The nanobody covered an exposed β-strand, and the helices and loops around it, on a Flavobacteriaceae protein containing a response regulator receiver domain. All structures were computer models, and every effect on binding was predicted from them rather than measured.

Target: MLKSICIVDDSSIFLFTAEKMISFLNLAEEVITFKNGEEALTYFKNLKNNEQQFPDLTLLDINMPKMNGWEFLEALKELSIKALNIYIVSSSVDPTDIEKSNMYDVLNGYLYKPLSPEILREVIENCN

Starting nanobody: QVQLVESGGGLVQSGDSLRLSCTASGRTSLIIFMGWYRQAPGKRRELVADILVNGEIFYADSVKGRFTISRDNTKDTVYLQMNSLKPEDTAVYYCNAFLHLVKNKYWGKGTQVTVSS

Numbering ran sequentially along each chain, without an antibody scheme. At the start, the binder's CDR3 lay along the target's Y110 to Y112 strand, while CDR1 and CDR2 together reached the target's V93, I98, Y112 and E122. Every substitution was made in the binder.

## Mutant 1

R27K with K103Q sent computed binding sharply down from the starting design. R27 in CDR1 had formed a salt bridge with target E122, and K103 in CDR3 had hydrogen-bonded to the backbone of target Y104 and L107. Lysine kept the charge at 27, while glutamine removed it at 103. The mutant could not be placed reliably, leaving the cause open.

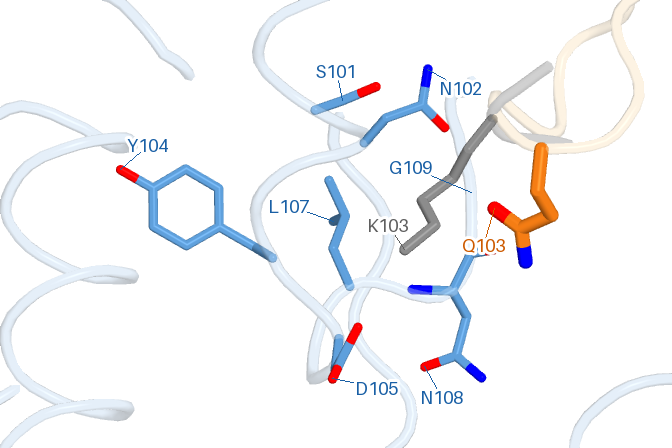
K103Q laid onto the earlier pose near target N102, Y104 and L107, with the old side chain gray, the new one orange and target residues blue. Only one of the repeated predictions is pictured each time, with dashes for its possible hydrogen bonds; a bond that most other predictions lack is treated as absent in the text.

## Mutant 2

Computed binding went down with R27H and F98M. Histidine is shorter than arginine and mostly neutral, so probably a poorer partner for target E122. Methionine removed the CDR3 ring that had rested against target I98 and Y110. No dependable model supported either explanation.

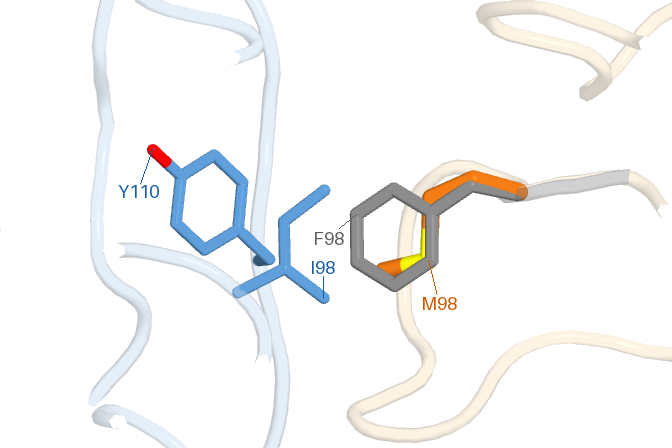
F98M beside target I98 and Y110.

## Mutant 3

F58Y and V102F raised computed binding, giving a new best design so far. Neither residue at 58, in CDR2, touched the target steadily. V102 had made a backbone hydrogen bond with target Y110, whereas F102 only grazed target N108 to Y110. Binder V53 gained contact with target Y112, and binder L101 lost target L111. These shifts did not clearly explain the gain.

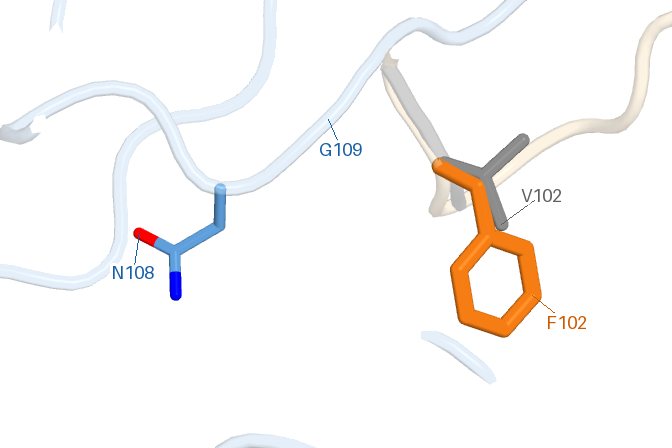
V102F beside target N108 and G109.

## Mutant 4

With H100Q and L101F, computed binding fell steeply. In CDR3, H100 had touched target L111, Y112 and I119 and bonded to the Y112 backbone, while L101 had nestled against target Y87, E122 and V123. Changing both neighbors may have disturbed the loop's fit, but the resulting pose was too uncertain to tell.

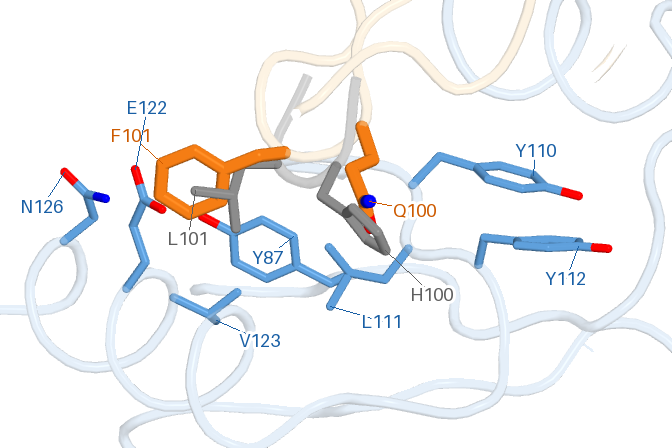
H100Q and L101F near target Y87, L111, Y112 and V123.

## Mutant 5

F98L and F102V lowered computed binding greatly. The pair removed the ring against target I98 and Y110 and undid the recent change at 102. Without a trustworthy pose, their effects could not be separated.

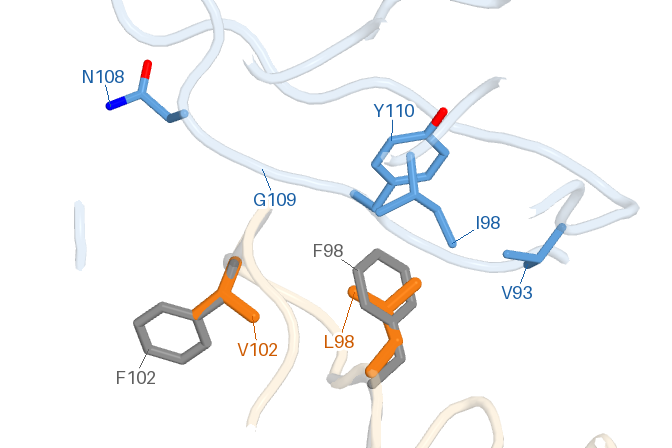
F98L and F102V near target I98, G109 and Y110.

## Mutant 6

Computed binding rose with F33L and H100Q, and both were carried forward. In CDR1, the smaller L33 kept target I98 but gave up V93, which binder I32 picked up. Q100 preserved the hydrogen bond to the target's Y112 backbone, though it no longer touched L111. Binder Y37 gained a hydrogen bond to target E99, and binder D50 met target P95. A slight reseating of the nanobody may have helped.

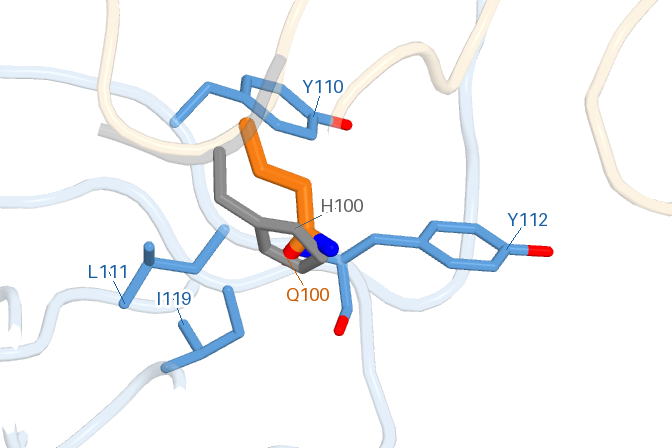
H100Q beside target L111, Y112 and I119.

## Mutant 7

N54D plus L101F produced a large drop in computed binding. N54 in CDR2 had hydrogen-bonded to target Y112, and aspartate added a negative charge while removing the side chain's ability to donate such a bond. Phenylalanine added bulk near target I119 and E122. No credible pose showed which mattered.

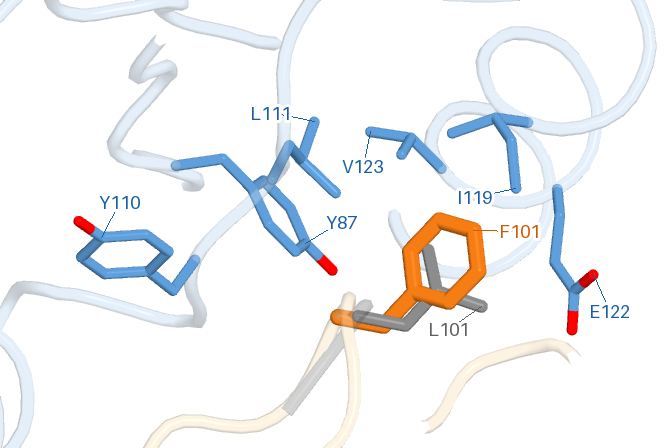
L101F near target L111, I119 and E122.

## Mutant 8

L101F with F102R pushed computed binding up, and this became the best design so far. Both positions kept their backbone hydrogen bonds with target Y110. Leucine had touched target I119 and E122, and the ring also reached L111 and V123, plausibly filling that largely hydrophobic patch better. R102 formed no salt bridge, and binder Y37 lost its bond to target E99. Since L101F had also appeared in mutants 4 and 7, its value seemed to depend on the accompanying residues.

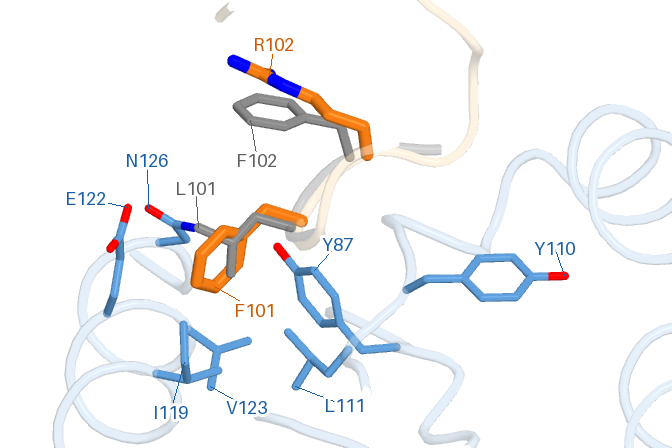
L101F and F102R near target Y110, L111, I119 and V123.

## Mutant 9

Computed binding dropped far after L30P and D50G. L30 in CDR1 had only brushed target I119, and D50 in CDR2 had leaned on target P95. Proline restricts a backbone and glycine loosens it, so altered loop shapes were a possible cause, though no reliable pose emerged.

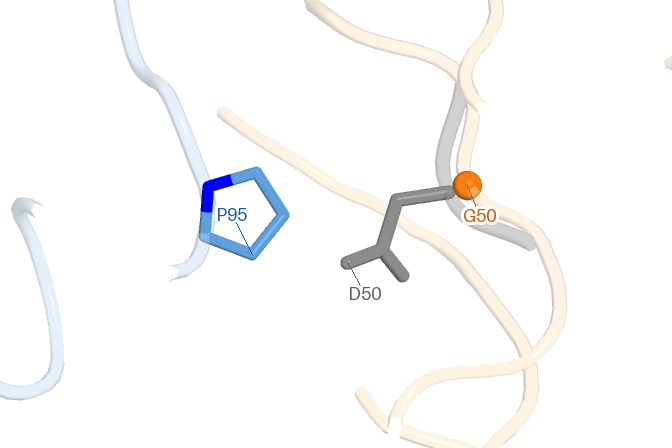
D50G laid onto the earlier pose beside target P95.

## Mutant 10

R27W and F101M brought computed binding down sharply. Tryptophan lost the salt bridge to target E122 and found no steady replacement. M101 kept the backbone bond and touched target E122 and V123, but no longer L111 or I119. Binder Y58 also lost a contact with target D94. Both the missing charge pair and the thinner packing may have contributed.

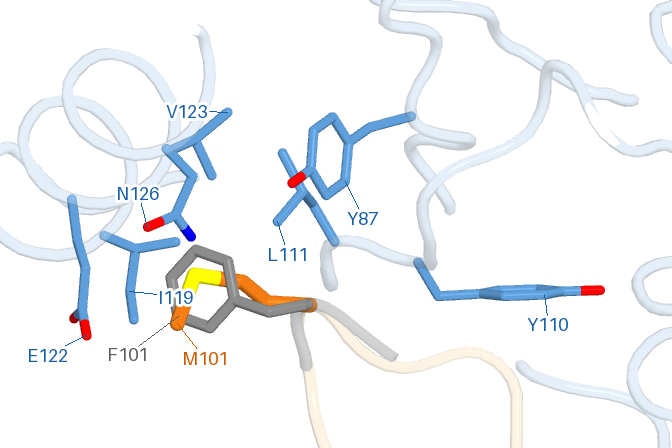
F101M near target L111, I119, E122 and V123.

## Mutant 11

L52V with F101Y cut computed binding heavily. V52 in CDR2 sat more firmly against target V93 than leucine had. Y101 hydrogen-bonded to target N126 and touched Y87, but left L111 and I119, while binder R102 lost its backbone bond with target Y110. The added hydroxyl may have drawn CDR3 out of position.

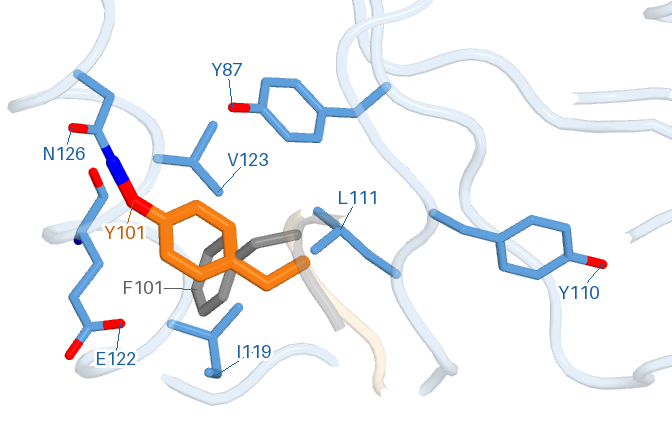
F101Y near target Y87, V123 and N126.

## Mutant 12

A steep fall in computed binding followed Q100Y and F101M. Tyrosine put a large ring where glutamine had bonded to the target's Y112 backbone, and methionine removed the ring spanning target L111 to V123. Crowding at 100 and looser packing at 101 were plausible, but the model was too uncertain to show either.

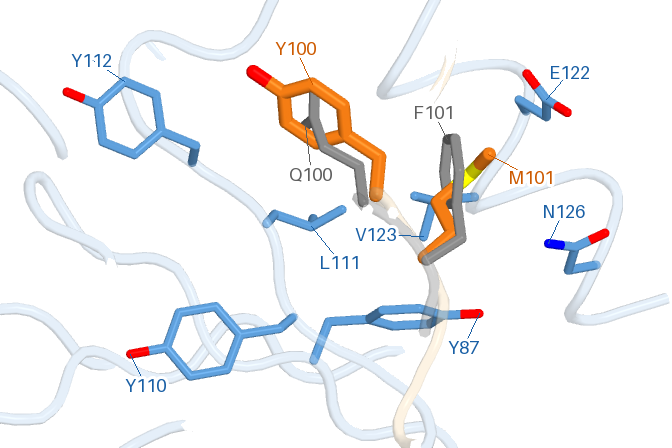
Q100Y and F101M near target L111, Y112 and V123.

## Mutant 13

L33Q and K103Y took computed binding far down, with no dependable pose. Glutamine placed a polar group where leucine had lightly touched the hydrophobic target residues V93 and I98. Tyrosine removed the lysine amine, a good partner for backbone carbonyls such as those of target Y104 and L107.

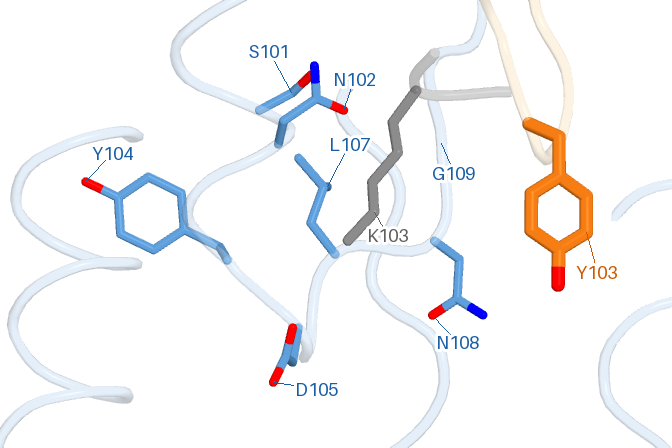
K103Y laid onto the earlier pose near target S101, Y104 and L107.

## Mutant 14

Computed binding went down greatly with Q100H and R102V, both returns to starting residues. The hydrogen bonds to the target strand survived, and H100 even added contacts with target L111 and I119. However, binder D50 and Y58 lost their hold on the target's D94 and P95 region, suggesting that a snugger CDR3 came at the expense of CDR2.

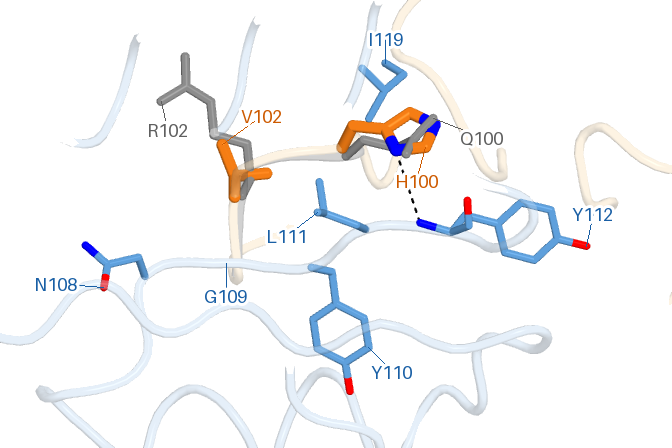
Q100H and R102V along target Y110, L111 and Y112.

## Mutant 15

L52S and F98Y moved computed binding down. S52 gained a hydrogen bond to the target's V93 backbone, while Y98 kept target I98 and Y110 but lost V93. Binder I32 and N54 let go of target Y112, and binder D50 came close to the like-charged target E99. Those costs may have outweighed the new bond.

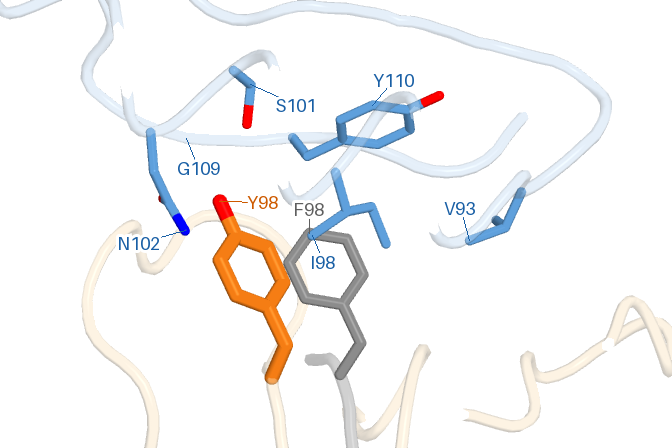
F98Y near target V93, I98 and Y110.

## Mutant 16

F98L and F101L left computed binding about level, and neither was kept. L98 held target I98 and Y110 but lost V93. L101 retained its backbone bond and target E122 and V123, but lost L111 and I119. A new bond from binder N54 to the target's S91 backbone may have compensated. Neither ring appeared indispensable.

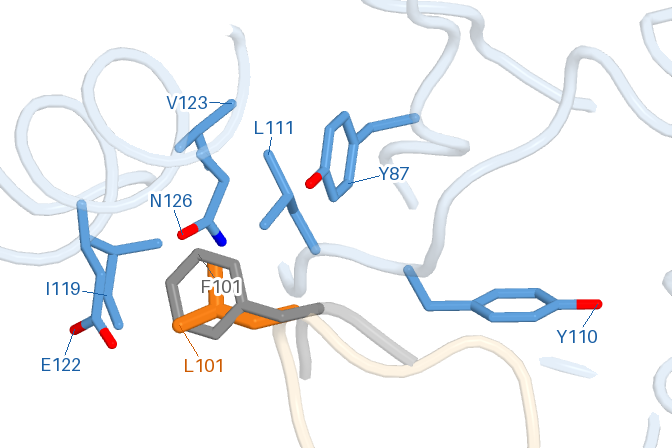
F101L near target L111, I119, E122 and V123.

## Overall design

Mutant 8 was the best overall, carrying F33L, F58Y, H100Q, L101F and V102R relative to the start. Its computed binding was far higher than the starting design's, and its modelled interface was moderately confident.

Final nanobody: QVQLVESGGGLVQSGDSLRLSCTASGRTSLIILMGWYRQAPGKRRELVADILVNGEIYYADSVKGRFTISRDNTKDTVYLQMNSLKPEDTAVYYCNAFLQFRKNKYWGKGTQVTVSS

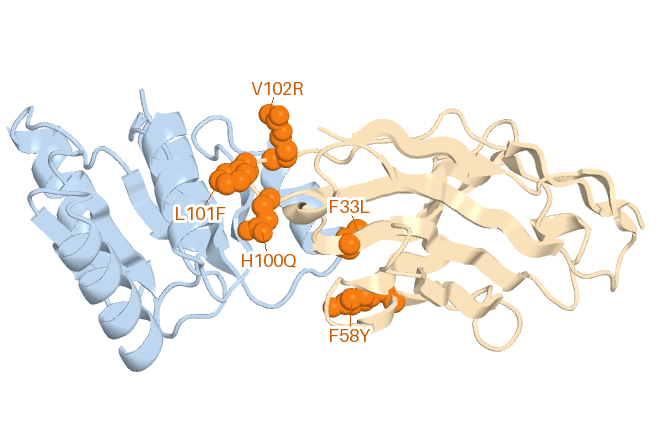
The final complex, with the target pale blue, the binder pale orange and side chains that differ from the start as orange spheres.

## What the target wanted

The predictions favored a CDR3 paired with the target strand, with binder 101 and 102 bonding to Y110 through their backbones and Q100 bonding to the Y112 backbone. They favored hydrophobic side chains, phenylalanine or possibly leucine, at binder 98 against target I98 and Y110, and at 101 against target L111, I119 and V123. Arginine at 102 accompanied the best result without an evident side-chain partner.

Around this core, the favored design kept R27 for target E122, K103 for the target's Y104 and L107 backbone, I32, V53 and N54 around target Y112, and D50 and Y58 against target P95.

Mutants that replaced R27, D50, N54 or K103, put tyrosine at 98, 100 or 101, or put methionine at 98 or 101 all had lower computed binding. Because substitutions always came in pairs, these were changes to avoid provisionally, with no individual effect established.